The target is photoactive yellow protein from Rhodovibrio: MTAIDFGDPNLATRLDAMPQEQLDALPFGILKLDSAGRIVGYNRIESEIVEIDFARRINHNFFTEIAPCMDNPFFRGRFEEGIQEGGLALDFEFETDMDPRADHIRVRMLTSNTPNQYWVAIKRL

The starting nanobody, numbered sequentially along its chain, is: QVQLQESGGGLVQAGGSLRLSCAASGTIFSIDIMGWYRQAPGKEREFVAAIGDRGKEYYADSVKGRFTISRDNAKNTVYLQMNSLKPEDTAVYYCAVMARLAGLPYDKYYWGQGTQVTVSS

Modelled complex:
Amino acid sequence: MTAIDFGDPNLATRLDAMPQEQLDALPFGILKLDSAGRIVGYNRIESEIVEIDFARRINHNFFTEIAPCMDNPFFRGRFEEGIQEGGLALDFEFETDMDPRADHIRVRMLTSNTPNQYWVAIKRL
Amino acid sequence: QVQLQESGGGLVQAGGSLRLSCAASGTIFSIDIMGWYRQAPGKEREFVAAIGDRGKEYYADSVKGRFTISRDNAKNTVYLQMNSLKPEDTAVYYCAVMARLAGLPYDKYYWGQGTQVTVSS
Repeated sequence: MTAIDFGDPNLATRLDAMPQEQLDALPFGILKLDSAGRIVGYNRIESEIVEIDFARRINHNFFTEIAPCMDNPFFRGRFEEGIQEGGLALDFEFETDMDPRADHIRVRMLTSNTPNQYWVAIKRL
Repeated sequence: QVQLQESGGGLVQAGGSLRLSCAASGTIFSIDIMGWYRQAPGKEREFVAAIGDRGKEYYADSVKGRFTISRDNAKNTVYLQMNSLKPEDTAVYYCAVMARLAGLPYDKYYWGQGTQVTVSS
């Protein structure tokens, strides 16, 4: 397995090529959302960190049903605007209440090569 | 480092108006979204309004039609015009800015120290 840095400029391409077992081996959290914010993918470490069984939450809206602290313009708004502008390539810090052990995260939002699907990578700081 | 300087808070009677300002300074490469949150005693901090770098405006439902957000990109300053104020608008108002410092590969979230708004009945 190739070591993946969170800041890798080719992160989206690398994630697009990973089967589930490789996603689950990453040292950071992964969600995949459709254009409406519905969960279409995840990795094991994200489920364990936030203590949510994402297998049972496929097609649930991430912002309104899972993470209301991210249902605001500084997170969801940036997601939606990036999609409207033709693609996502965002990298930013954010405060969250989803992880009882950490309240600061680094987030990357990246267009997937699968149409209308978007990676959300989450690194706890 | 980015510093945020809020101003314009104070005491006002219900139905009155206030205008908040927040100026960002420091070694800033770019500023993306700017906005305001507020926190009343004993309550969680809540979103009020935000404006993107291309001018898209966002408002909480509780302030739509009464508050207007704007920004001056030449001054790195965001403004909140608050009209038709109600006692429930009483809170500390915090400026929030997503900005990239020169030399950093990602944006950071910065908060102001807060400015008190008190609306008397």

All structures and binding outcomes here are computed predictions, untested by experiment.

Trial 1. What happens when the binder's CDR3 takes P105->T and K108->S?

Result: The design ranks higher and becomes the parent. K108 rested against the target's strand residue E93, and the small S108 hydrogen-bonds to it, while binder Y106 gives up its own bond to E93. T105 only grazes the target. The serine may suit this spot, but either change could be responsible.

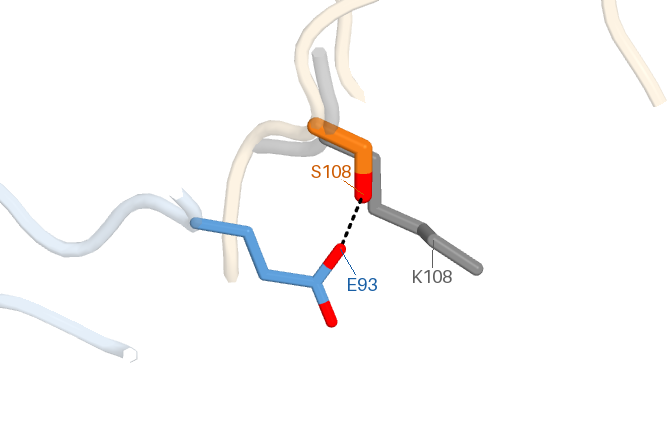
K108->S near target E93, with the old side chain gray, the new one orange and the target blue. Throughout, dashed lines are the polar contacts of just the one model drawn; the discussion ignores those that don't recur across predictions.

Trial 2. How does the parent respond to R54->V in CDR2 and Y106->R in CDR3?

Result: Computed binding drops sharply, and the parent stays. No reliable complex emerges. Valine cannot keep R54's salt bridge to target E85, and arginine replaces a ring lying against target D91, E93 and R106, perhaps bringing positive charges together.

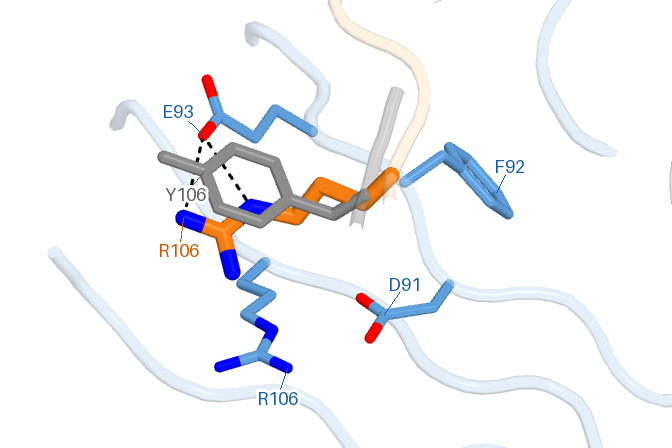
Y106->R with target D91, F92, E93 and R106.

Trial 3. What follows from I33->W in CDR1 and D107->W in CDR3?

Result: This pair ranks far lower and is dropped. Its placement on the target is uncertain. Tryptophan may crowd target P73 and F74, which I33 touched, and it cannot replace D107's salt bridge to target R78.

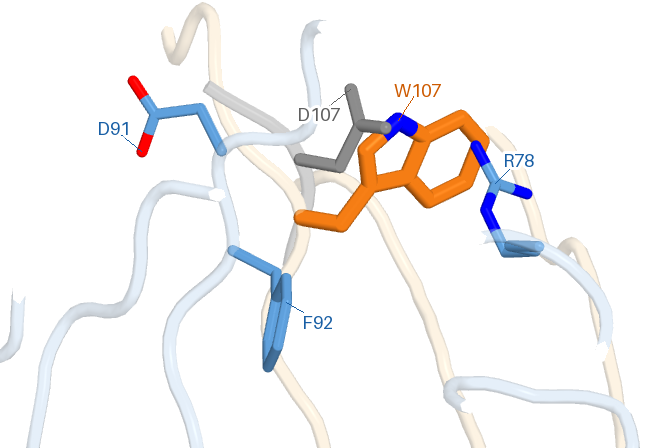
D107->W with target R78, D91 and F92.

Trial 4. What about I33->M together with M98->E in CDR3?

Result: Computed binding goes down, so neither is kept. M33 retains the contacts with target P73 and F74. E98 leaves target F92 to meet F74 and form a salt bridge with R78. That bridge may not repay the cost of putting a charge among aromatic rings.

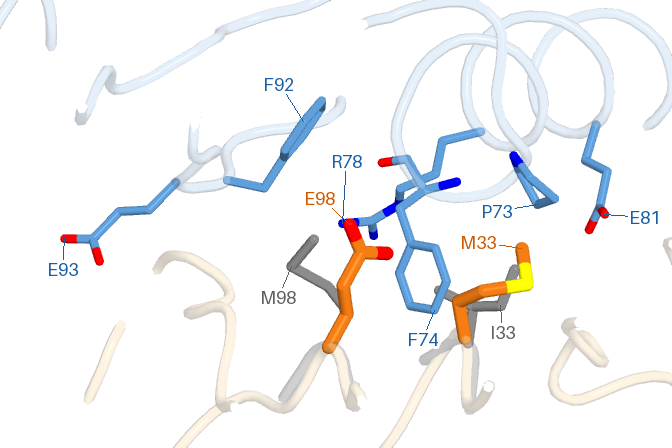
M98->E and I33->M with target P73, F74, R78 and F92.

Trial 5. How do the CDR3 changes D107->E and Y109->L fare?

Result: They rank higher, and both enter the parent. E107 preserves the salt bridge to target R78, the contact with F92 and the backbone hydrogen bonds to D91 and E93. L109 stays against target F74 but loses F94. The contacts offer no clear reason for the gain.

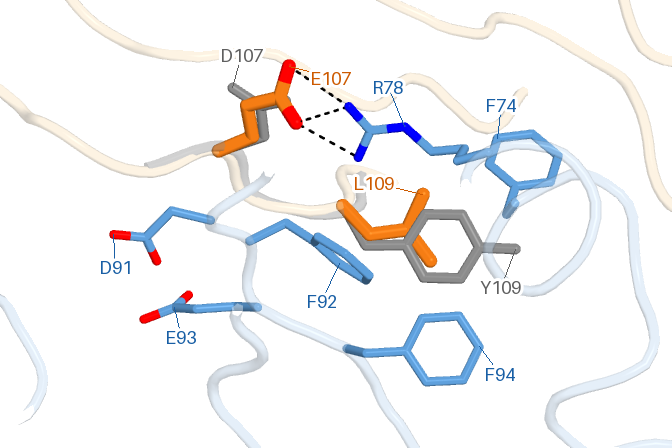
D107->E and Y109->L with target F74, R78, D91, F92, E93 and F94.

Trial 6. What do M98->L and the reversal T105->P do?

Result: The variant ranks much lower and is set aside. L98 still meets target F92 and adds R78, while P105 loses a faint contact with target R106. Binder E44 also approaches target D97, pairing like charges. Branched leucine may fit less well than flexible methionine, though its effect is not isolated.

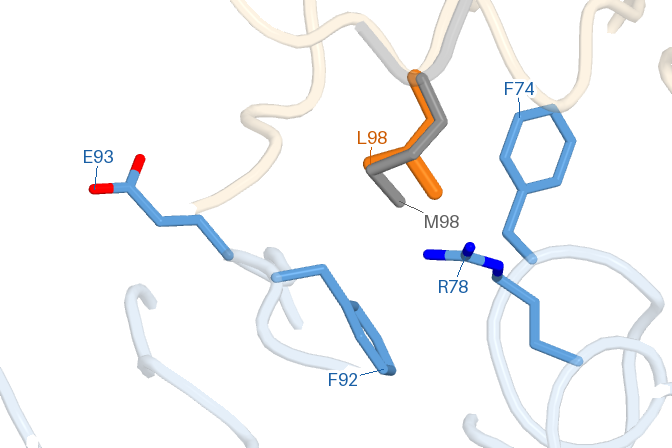
M98->L with target F74, R78, F92 and E93.

Trial 7. How does G35->Y in CDR1 combine with M98->T?

Result: Computed binding falls steeply, leaving the parent in place. The complex cannot be modeled with confidence. G35 just brushed target F74, so a tyrosine may have no room, and threonine may be too short to reach F92 as methionine did.

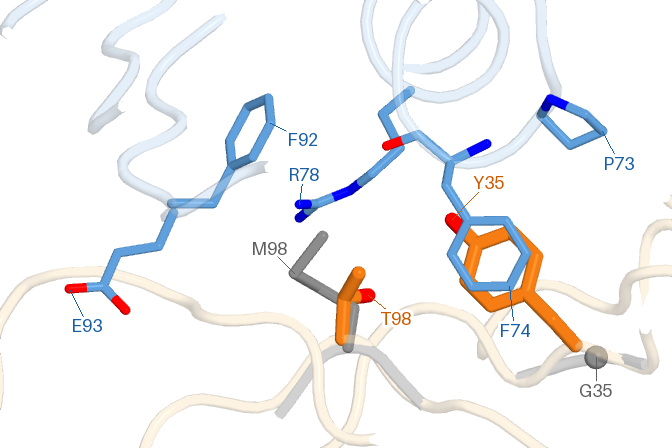
M98->T and G35->Y, overlaid on the parent's pose, with target P73, F74, R78 and F92.

Trial 8. What is the effect of I33->V and Y106->F?

Result: The design ranks lower and is discarded. V33 keeps target F74 but trades P73 for R78. F106 touches the same residues as the tyrosine, while binder K56 and Y58 lose contacts with the target's helix. Trimming these side chains may loosen the fit.

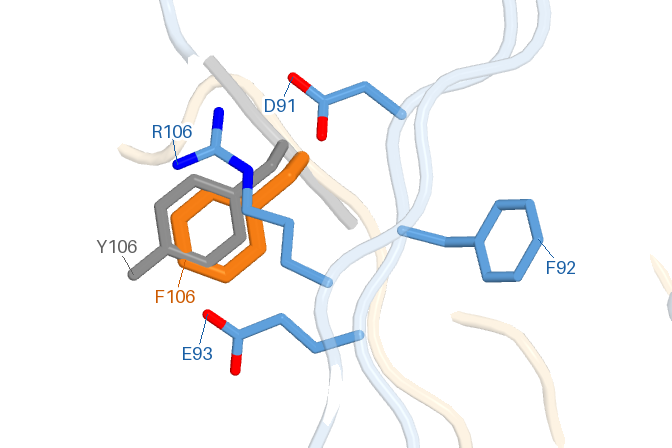
Y106->F with target D91, F92, E93 and R106.

Trial 9. What comes of D32->E in CDR1 with E107->I?

Result: Computed binding goes far down, and the parent is retained. Both original residues formed salt bridges with target R78. E32 only skims it despite keeping its charge, and I107 loses both its bridge and the backbone bond to D91. Leaving R78 without these partners is a likely cause.

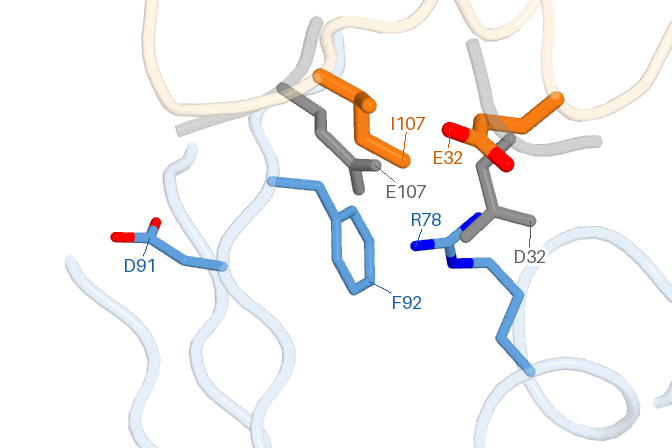
E107->I and D32->E with target R78, D91 and F92.

Trial 10. Where do Y58->F in CDR2 and L109->H leave the design?

Result: It ranks far below the parent, which stands. Without the hydroxyl, F58 loses the hydrogen bond to target E81, and it also leaves G77. H109 touches target F74 and F94, a greasy patch that may disfavor a polar ring.

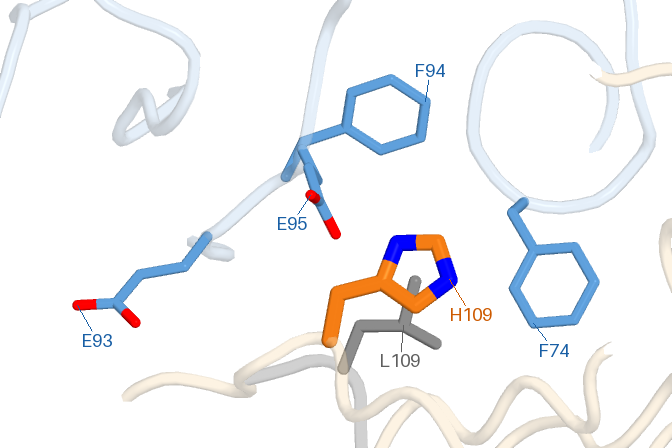
L109->H with target F74, E93, F94 and E95.

Trial 11. What if the changes are D32->T and Y58->R?

Result: Computed binding declines heavily, and neither carries forward. T32 cannot form a salt bridge with target R78. R58 stays by target P73 but loses G77 and the bond to E81, even though its charge could attract that glutamate. Either lost polar link could contribute.

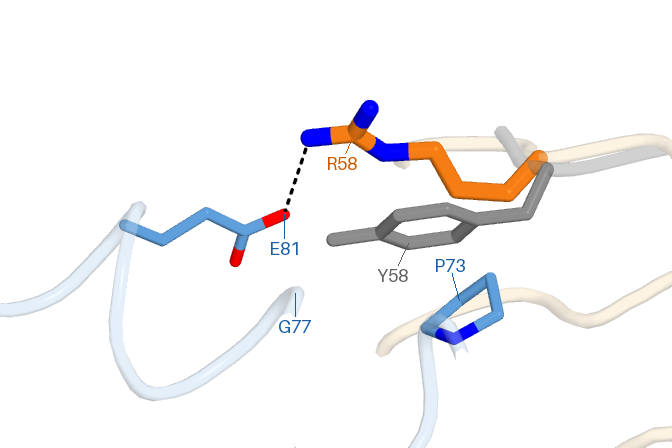
Y58->R with target P73, G77 and E81.

Trial 12. How does the binder do with Y106->L and E107->T?

Result: It ranks much lower, so the parent continues. L106 loses contact with target E93. T107 exchanges the R78 salt bridge for a hydrogen bond and gives up F92 and the backbone bond to D91. Together they probably weaken CDR3's hold on the target's strand.

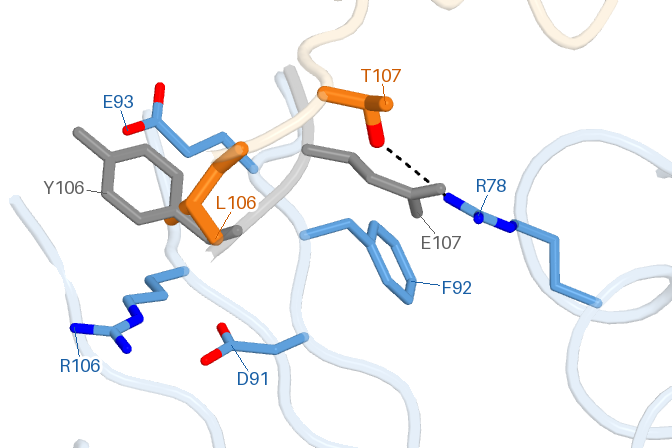
E107->T and Y106->L with target R78, D91, F92, E93 and R106.

Trial 13. What happens with M98->R and Y106->R?

Result: Computed binding plunges, and the pair is dropped. The modeled position is unreliable. One arginine replaces the methionine against target F92 and the other the tyrosine by target R106, so lost nonpolar contact and charge repulsion are both plausible.

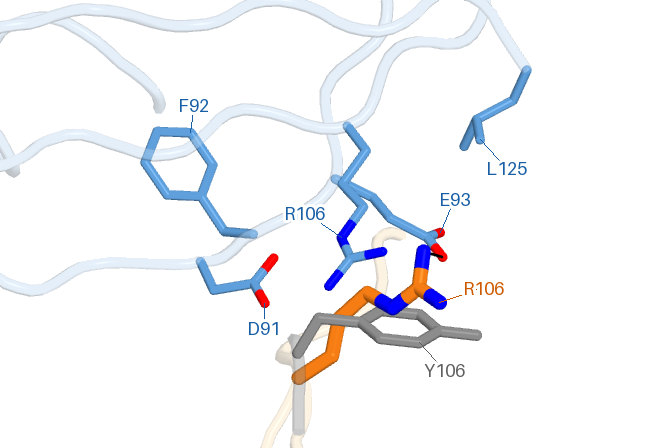
Y106->R with target D91, F92, E93, R106 and L125.

Trial 14. How do D32->N and the CDR2 change A50->P compare with the parent?

Result: They rank far lower and are not kept. Neutral N32 reduces the salt bridge with target R78 to a hydrogen bond. P50 touches target P73 and F74 as alanine did, but proline might strain the binder's backbone.

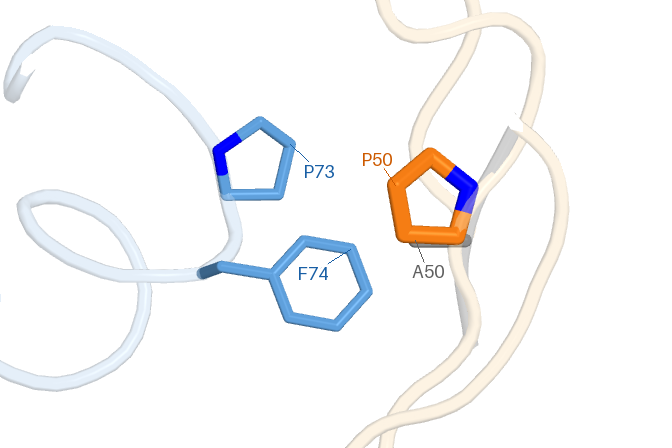
A50->P with target P73 and F74.

Trial 15. What do A96->I and L109->M in CDR3 bring?

Result: Computed binding goes up, making this the parent. I96 sets a larger nonpolar side chain against target F74. M109 leaves F74 for the target's F94, E95 and M98, while the binder's own M98 gains F74. The pair appears to fill this surface more completely.

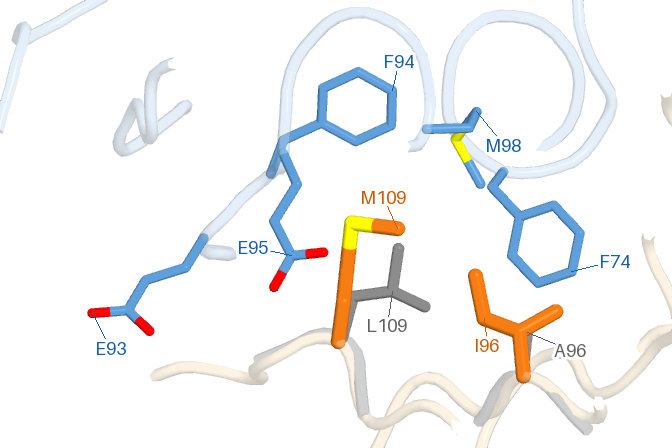
L109->M and A96->I with target F74, E93, F94, E95 and M98.

Trial 16. What is the outcome of A50->L and Y58->Q?

Result: The variant ranks far lower, and the parent remains. L50 still meets target P73 and F74, but binder I33 loses P73, possibly through crowding. Q58 keeps P73 and loses both the contact and the hydrogen bond with E81.

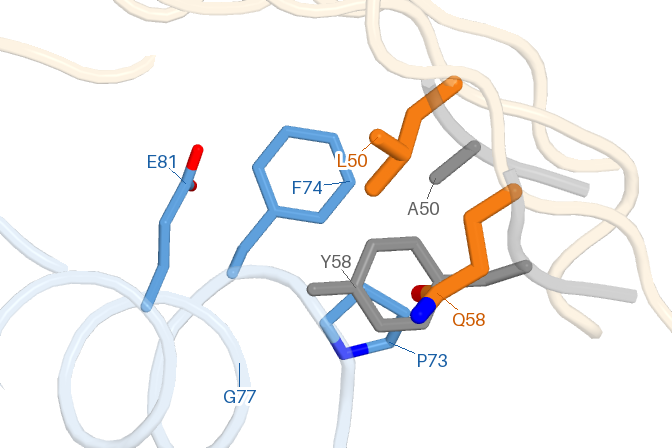
A50->L and Y58->Q with target P73, F74, G77 and E81.

The best design comes from trial 15 and ranks far higher than the start, with a confidently predicted interface. It carries A96->I, P105->T, D107->E, K108->S and Y109->M: QVQLQESGGGLVQAGGSLRLSCAASGTIFSIDIMGWYRQAPGKEREFVAAIGDRGKEYYADSVKGRFTISRDNAKNTVYLQMNSLKPEDTAVYYCIVMARLAGLTYESMYWGQGTQVTVSS

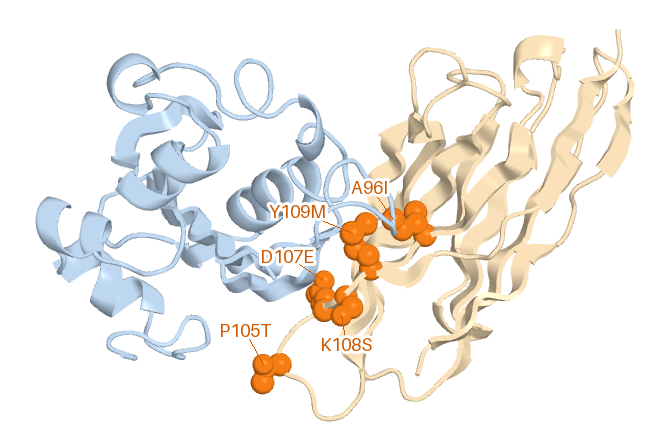
The final complex, with the target pale blue, the binder pale orange and side chains that differ from the start as orange spheres.

Because the changes came in pairs, preferences at single positions are inferences. Around target P73, F74, F92 and F94, the predictions favor well-fitted nonpolar residues: I33, a small A50, I96, M98 and M109 on the binder. Along the target's helix they favor D32 and an acidic residue at 107 to pair with R78, Y58 to hydrogen-bond with E81, and R54 to pair with E85. On the target's strand they favor tyrosine at binder position 106, backbone bonds from 107 to D91 and E93, and S108 beside E93, tested together with T105.

The predictions argue against bulky residues at binder positions 33, 35 and 50, charges at 98, arginine at 106, and changes that remove a salt bridge to target R78 or the hydrogen bond to target E81.